Designing an antibody against NLP/P60 from Chlorobium

The surface this antibody covered on Chlorobium NLP/P60 ran along a helix near the start of the chain and spread onto neighboring strands and loops, mixing aromatic side chains with polar and charged ones.

Target sequence: MQKFFVHVTQYFGTRYRSGGQTPAGFDCSGFVRFMFSKVFNMELPRSSREMAAIGNKIAKNELQPGDLVFFQTSGSRINHVGIFIGNDTFVHSSLTKGITEDQLKQNYYEKRFAGAVRLFDAYSGIKQKSAEIDSEPS

Starting antibody Fv: VH: QVQLVESGPGLVQPSQSLSITCTVSGFSLSDAVIHWVRQSPGKGLEWLGVITLGINAYYNAAFISRLSITKDNSKSQVFFKMNSLQPNDTAVYYCDRKIGGGGGEDYWGQGTLVTVSA VL: DVLMTQSPLSLPVSLGDQASISCRSSQTLPNNFSKEFFEWYLQKPGQSPKLLIYKASNRVYGVPDRFSGSGSGTDFTLKISRVEAEDLGVYYCFQLLDSTLTFGGGTKLEIK

A model of the two together, with the target as the first chain:
């Protein structure tokens, strides 16, 4: 998982672009999809709503680095996604700041939190080294 | 004007800890990614670690067991602490603001020489 | 064991010569990804390193067009078409390899 986050640090400040999926500009799900494709060779669905429907649902108090976090920022449907990185912090493509960090306890995001998923056991288990078991210890 | 200045002890005895403060100006530390790099005659330039916009930090695997990078955004300061220094840790230590998104700019401090007595 | 190998280690030139510096990574990256994080730095005597080329071939603002970067995958080259006195110093390549930001060992460009 540290490999993934070292790669993420290279994109801070990359501008937001609606429909964007490359370092020329990212939208929220485009950034998440790009990172998982490049680092894990995983092909995620294009939209944040579809991403929220895959993997295991995770309670807010059980978040671990690498979990996807979802929000409803304009209406009643999931329309925003970020990646939890620990210490109440997630990384995402923000409309105003591009790739940036924000806190889940920040009033704006706390009110709009719509769930979290864990995509596979590998990034939880890999932190303890892969030679032991193939199942997540969470 | 963007500026980074490293402040360290100069001389360290073997097995002791090193503390360096990087003081920044001309930008908000909460909007910046800060890297630490050292340069020695024997090993050239080595990347040591990075601290993000917040408090999360990531380290070169060779140093992770003895290195801690922290910061105080309100003081515009990044703190580098490395334990168990040996003579081959003698180097010039730099903090470096790297502009993300492939923007083609970065800013280095002048560096601070740290000598570990033989 | 992730390495960036530069050659030559020392490159003596006369002013006005063409210079060519090579960098090879021990780890293969996809071509579009290998260029994205590949950089060249120049460290002049008594100074900190300064970014010269980013994304393998893009010059930083203010870098003269006599500098050109090329390459992909594992092999990258920096060329200087006419060396000037201000170009002297140590050149370092740089790449994100695995989970580590890795510098090459350096190439000293110096007068014969």
């Amino acid at each position: 998982m540290q490999k993934f986050f070292v790669h993420v640090t290279q994109y801070f400040g990359t501008r937001y672009r609606s429909g964007g999926q490359t370092p020329a500009g990212f939208d929220c799900s485009g950034f998440v999809r790009f990172m998982f494709s490049k680092v894990f060779n995983m092909e995620l669905p294009r939209s944040s709503r579809e991403m929220a429907a895959i993997g295991n649902k995770i309670a807010k108090n059980e978040l671990q680095p690498g979990d996807l976090v979802f929000f409803q920022t304009s209406g009643s449907r999931i329309n925003h996604v970020g990646i939890f990185i620990g210490n109440d912090t997630f990384v995402h493509s923000s409309l105003t700041k591009g790739i940036t960090e924000d806190q889940l306890k920040q009033n704006y995001y706390e009110k709009r939190f719509a769930g979290a998923v864990r995509l596979f056991d590998a990034y939880s288990g890999i932190k303890q080294k892969s030679a032991e078991i193939d199942s997540e210890p969470s | 004007q963007v500026q980074l200045v490293e402040s360290g002890p100069g001389l360290v005895q073997p097995s002791q800890s090193l503390s360096i403060t990087c003081t920044v100006s001309g930008f908000s530390l909460s909007d910046a990614v800060i890297h630490w790099v050292r340069q020695s005659p024997g090993k050239g330039l080595e990347w040591l670690g990075v601290i993000t916009l917040g408090i999360n930090a990531y380290y070169n695997a060779a140093f992770i067991s003895r290195l801690s990078i922290t910061k105080d955004n309100s003081k515009s300061q990044v703190f580098f602490k490395m334990n168990s220094l040996q003579p081959n840790d003698t180097a010039v230590y730099y903090c470096d603001r790297k502009i993300g998104g492939g923007g083609g700019e970065d800013y280095w401090g002048q560096g601070t020489l740290v000598t570990v007595s033989a | 064991d992730v390495l960036m190998t530069q050659s030559p280690l020392s490159l003596p030139v006369s002013l006005g010569d063409q210079a060519s510096i090579s960098c090879r990574s021990s780890q293969t990256l996809p071509n579009n990804f290998s260029k994205e994080f590949f950089e060249w730095y120049l460290q002049k005597p008594g100074q900190s390193p300064k970014l010269l080329i980013y994304k393998a071939s893009n010059r930083v603002y203010g870098v003269p067009d006599r500098f050109s970067g090329s390459g992909s995958g594992t092999d990258f080259t920096l060329k200087i078409s006419r060396v000037e006195a201000e170009d002297l110093g140590v050149y370092y390549c740089f790449q994100l390899l695995d989970s580590t930001l890795t510098f090459g060992g350096g190439t000293k460009l110096e007068i014969k």

Every structure and outcome here was computed, with no affinity measurements behind it. Numbering is sequential along each chain. Binder residues carry a VH or VL label, and unlabeled residues belong to the target. Each variant was built on the best design so far, and its mutations were kept only if it improved on that design.

VH L53Q with VH G101A gave far weaker predicted binding than the starting design. VH L53 had rested against F12, T100 and E101, while VH G101 had formed a backbone-to-backbone hydrogen bond with Q10. The variant could not be placed reliably on the target, so neither the polar glutamine nor the less flexible alanine could be singled out.

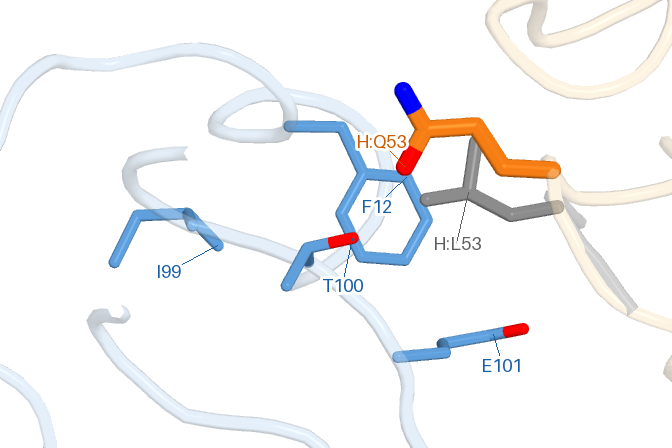
VH L53Q near F12, I99, T100 and E101, with the old side chain gray, the new one orange and target residues blue. Here and below, any dashes link polar atoms that lie close in one sampled model; the description keeps to bonds found in a majority of the models.

The variant with VH Y59L and VL L96H was predicted to engage the target less strongly than the starting design. VH L59 kept the hydrogen bond to Q2, which needed only its backbone. VL H96 traded the leucine's contact with H7 for packing and a backbone hydrogen bond at Q10, and VL E36 stopped packing against Y11. The VL change seemed the likelier cause.

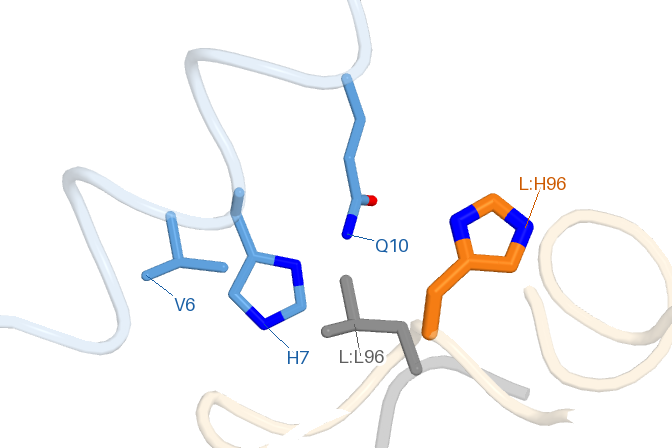
VL L96H beside V6, H7 and Q10.

Together, VH N56F and VL E36N were predicted to be highly detrimental to binding. VH N56 had touched I85 and hydrogen-bonded to N87 and the G86 backbone, and VL E36 had bonded to Y11. A phenyl ring cannot replace an amide's hydrogen bonds, though no trustworthy model of the complex emerged to support that explanation.

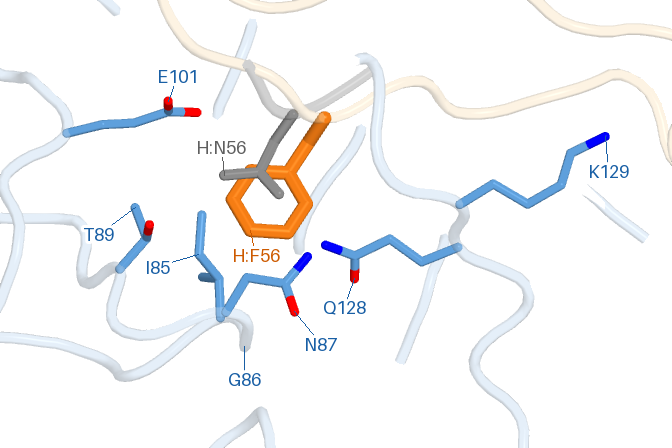
VH N56F near I85, G86, N87 and T89.

Following VH I55T and VL L96P, predicted binding was reduced. The smaller VH T55 only grazed N87, where isoleucine had packed. VL P96 met Q10 in place of H7, and VL E36 lost its hold on Y11. As with histidine, replacing VL L96 appeared to disturb contacts along the helix.

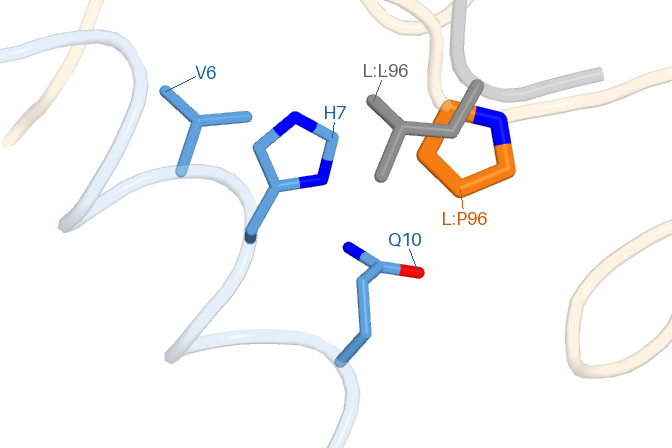
VL L96P beside V6, H7 and Q10.

VH V33L with VH T52Y registered as a predicted affinity gain. VH L33 kept F12 and also reached T9. VH Y52 gave up the threonine's hydrogen bond to E101 but made one to the F5 backbone, and its ring settled among F5, T9, F12, I85, V91 and E101. Filling this largely hydrophobic patch between helix and strands probably helped. Both mutations were carried forward.

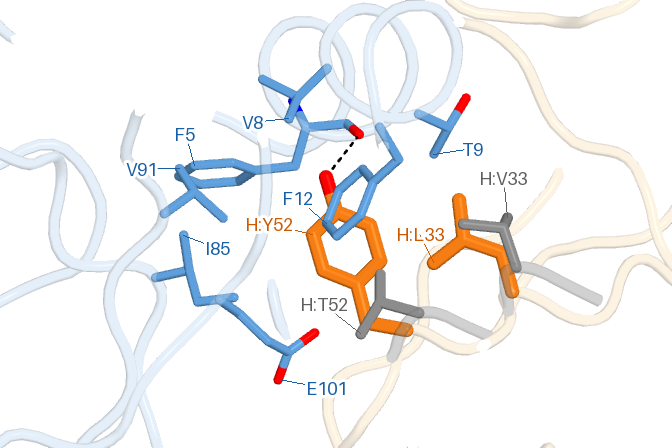
VH T52Y and VH V33L among F5, T9, F12, I85, V91 and E101.

VL F33Y with VL F37L gave stronger predicted binding than the best design so far, and both were kept. VL Y33 stayed against K38 and exchanged H7 for F34. VL L37 retained Q10 but shed the phenylalanine's contacts with Y11 and K38. These contacts did not readily explain the gain.

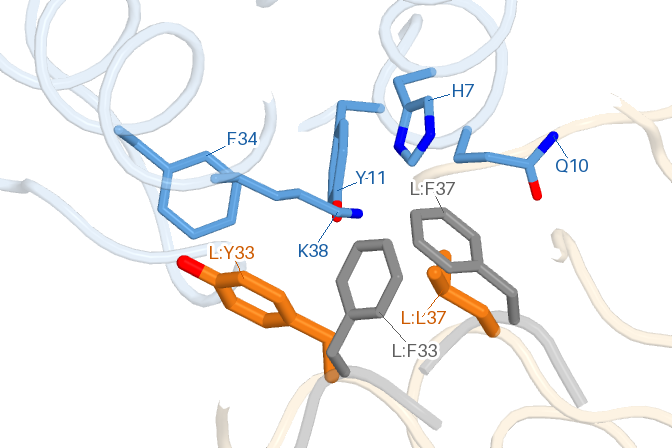
VL F37L and VL F33Y near H7, Q10, Y11, F34 and K38.

The variant with VH G100L and VL E36G was modeled as engaging the target less strongly than the best design so far. VH L100 leaned on Q10, which glycine had only brushed, while VL G36 lost the glutamate's contact with P23. Either added bulk in the VH loop or the missing VL side chain could have been responsible.

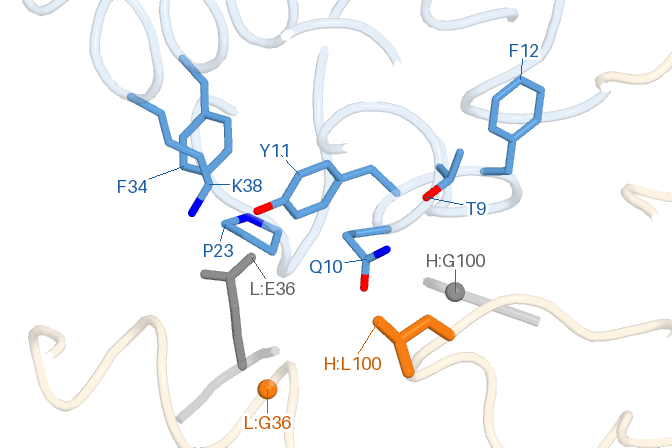
VH G100L and VL E36G near T9, Q10, Y11, F12 and P23.

VH Y52F and VL S99F were jointly predicted to be detrimental. Lacking the hydroxyl, VH F52 lost the bond to the F5 backbone and the contact with V91. VL F99 extended from K3 to H7 and V39, but the salt bridge from VL D98 to K3 disappeared. The extra packing apparently did not make up for these losses.

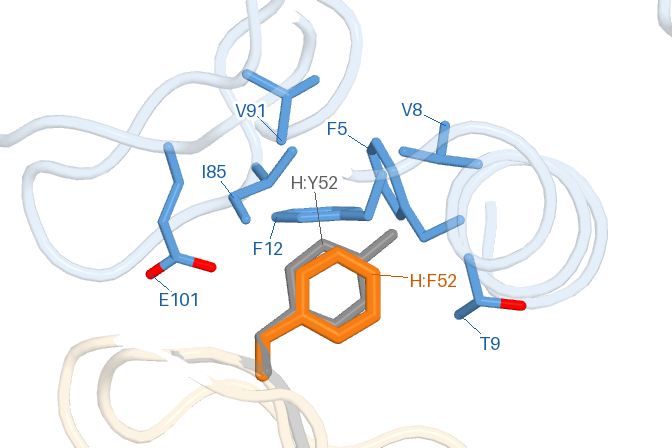
VH Y52F among F5, T9, F12, I85, V91 and E101.

Following VH Y58F and VL L96S, computed binding was reduced. VH F58 touched Q2 and F5 just as tyrosine had, whereas VL S96 kept Q10 but lost H7. That pointed tentatively to the missing leucine, despite new contacts from VL L37 to Y11 and VL L101 to Q10.

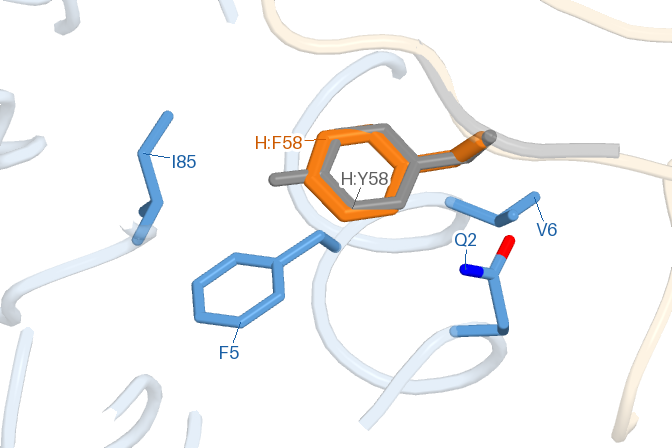
VH Y58F beside Q2, F5, V6 and I85.

VH Y52S with VL L37F registered as a large predicted affinity loss. VH S52 hydrogen-bonded to E101 but surrendered all the ring's packing and the bond to F5. Restoring VL F37 recovered contact with Y11. Vacating the patch between helix and strands was probably the main cost.

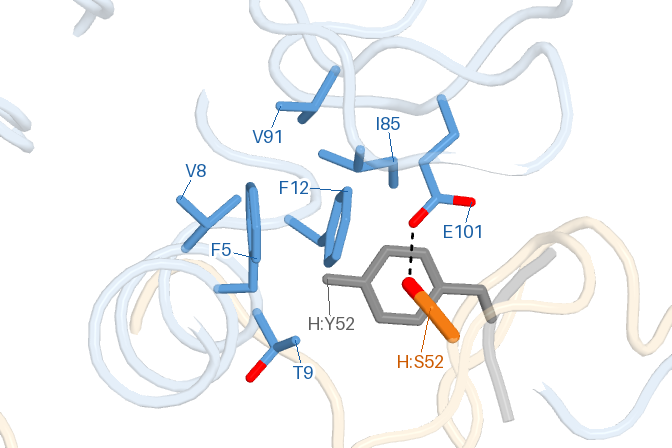
VH Y52S among F5, T9, F12, I85, V91 and E101.

VH L53Y with VL Y33T gave weaker predicted binding than the best design so far. VH Y53 reproduced the leucine's contacts with F12 and E101. The short VL T33 lost F34 and scarcely reached K38, suggesting that this position needed the reach of a ring.

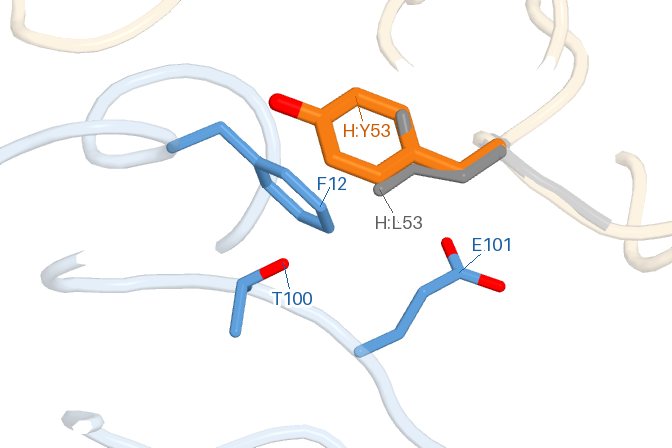
VH L53Y beside F12, T100 and E101.

The variant with VH Y58W and VL E36P was expected to engage the target less strongly than the best design so far. The larger VH W58 found no partners beyond Q2 and F5. VL P36 let go of P23, although VL S34 picked it up and VL Y33 reached T22, so the contacts left the cause unclear.

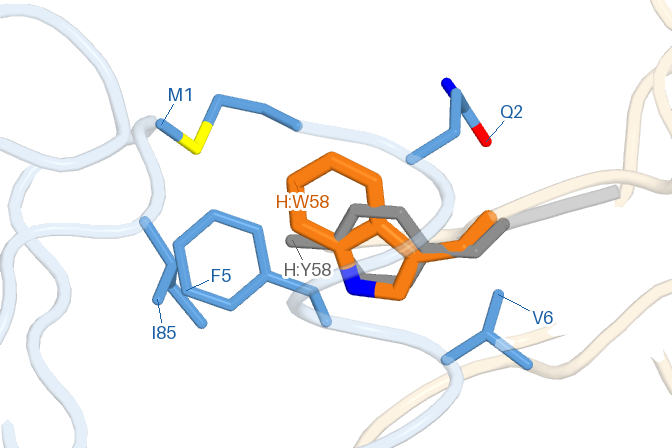
VH Y58W near M1, Q2, F5, V6 and I85.

Applied together, VH Y58I and VH G100Y were predicted to harm binding. VH I58 added V6 to its contacts, and VH Y100 packed against and hydrogen-bonded to Q10. However, Q2 lost its bond to the VH Y59 backbone and its contact with VH I64, which may have outweighed those additions.

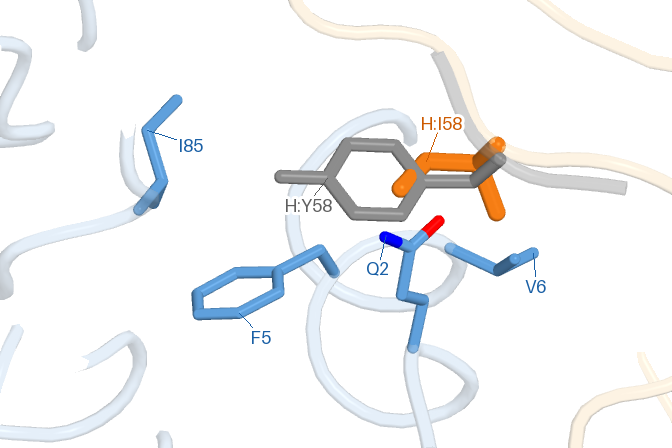
VH Y58I beside Q2, F5, V6 and I85.

Following VH N56I and VH Y58F, predicted binding was sharply reduced. VH I56 lay against I85, N87 and T89 without the asparagine's hydrogen bonds to G86 and N87. VH F58 gained V6 and I85, while VH Y52 lost packing against F5 and V91. Hydrophobic contact seemed a poor substitute for an amide at this polar edge.

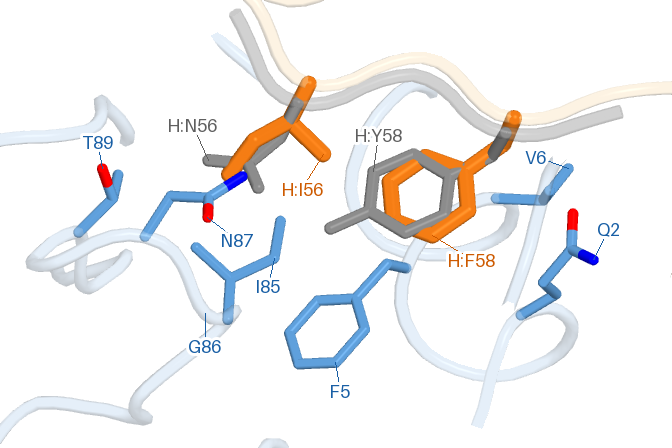
VH N56I and VH Y58F near Q2, F5, V6, I85, G86, N87 and T89.

VL N31D with VL D98G registered as a predicted affinity gain, and both were kept. VL residue 31 had no stable target contact before or after. VL G98 gave up the salt bridge to K3 but preserved the backbone hydrogen bond to H7. Meanwhile, VL Y33 left F34 to pack against and hydrogen-bond to H7, so the benefit may have come indirectly, from the loops settling differently.

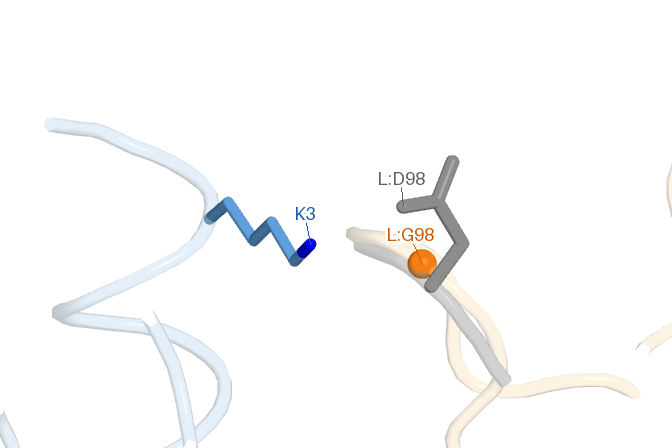
VL D98G beside K3.

VH G100Y with VL E36R gave far weaker predicted binding than the best design so far. VH Y100 rested on Q10, and VL R36 kept P23 but lost the glutamate's hydrogen bond to Y11. VL L96 also lost V6 and Q10, and VL G98 its bond to H7. Added bulk, reversed charge or both may have unsettled VL on the helix.

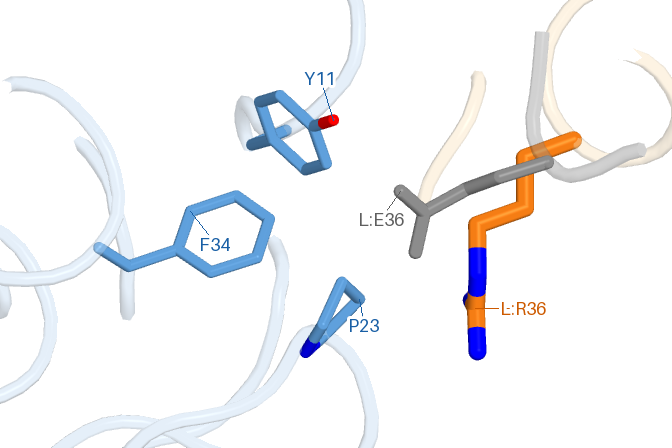
VL E36R near Y11, P23 and F34.

The variant with VH L33W and VH H35K was predicted to engage the target far less strongly than the best design so far. VH W33 added V8 and a hydrogen bond to E101, but VH Y52 lost F12 and V91, as if crowded aside, and VL Y33 lost its bond to H7. VH K35 introduced a charge with no lasting target contact, where histidine had skimmed T9.

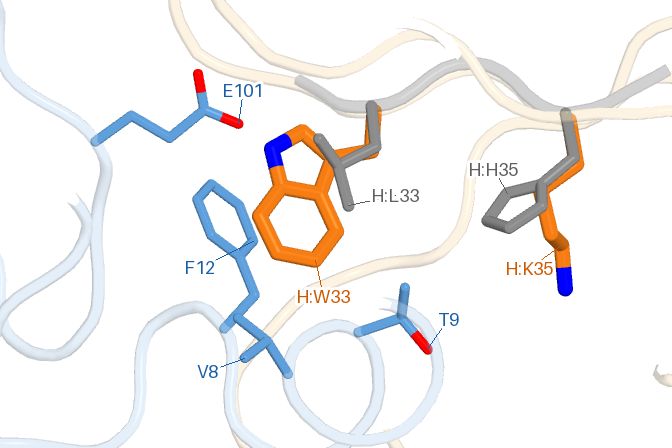
VH L33W and VH H35K near V8, T9, F12 and E101, with the old binder laid onto the new pose.

The best design overall carried VH V33L and T52Y with VL N31D, F33Y, F37L and D98G, and was predicted to bind far better than the start.

Final sequence: VH: QVQLVESGPGLVQPSQSLSITCTVSGFSLSDALIHWVRQSPGKGLEWLGVIYLGINAYYNAAFISRLSITKDNSKSQVFFKMNSLQPNDTAVYYCDRKIGGGGGEDYWGQGTLVTVSA VL: DVLMTQSPLSLPVSLGDQASISCRSSQTLPDNYSKELFEWYLQKPGQSPKLLIYKASNRVYGVPDRFSGSGSGTDFTLKISRVEAEDLGVYYCFQLLGSTLTFGGGTKLEIK

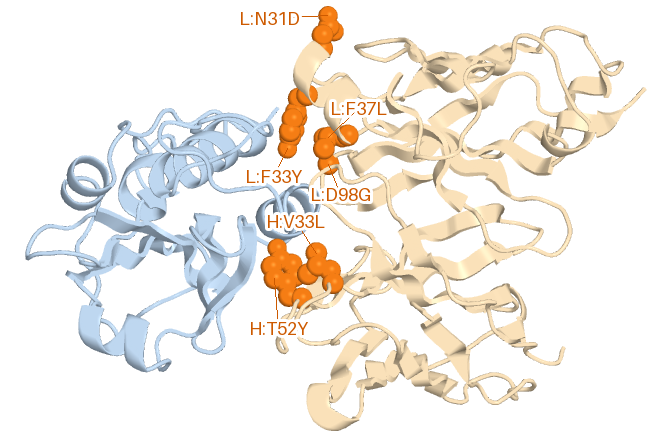
The final complex, with the target pale blue, the binder pale orange and side chains that differ from the start as orange spheres.

Because mutations came in pairs, preferences at single positions remained inferences. The predictions favored tyrosine at VH 52, packing between helix and strands and bonding to the F5 backbone, with medium-sized leucines at VH 33 and VH 53 against F12. They also favored asparagine at VH 56 for G86 and N87, tyrosine at VH 58, and glycines at VH 100 and VH 101. Across the interface, they preferred tyrosine at VL 33 by H7 and K38, glutamate at VL 36 facing Y11, leucines at VL 37 and VL 96 along the helix, and aspartate at VL 31 paired with glycine at VL 98. They argued against shrinking VH 52, crowding it with tryptophan at VH 33, enlarging VH 100, or trading the hydrogen bonds of VH 56 for hydrophobic packing.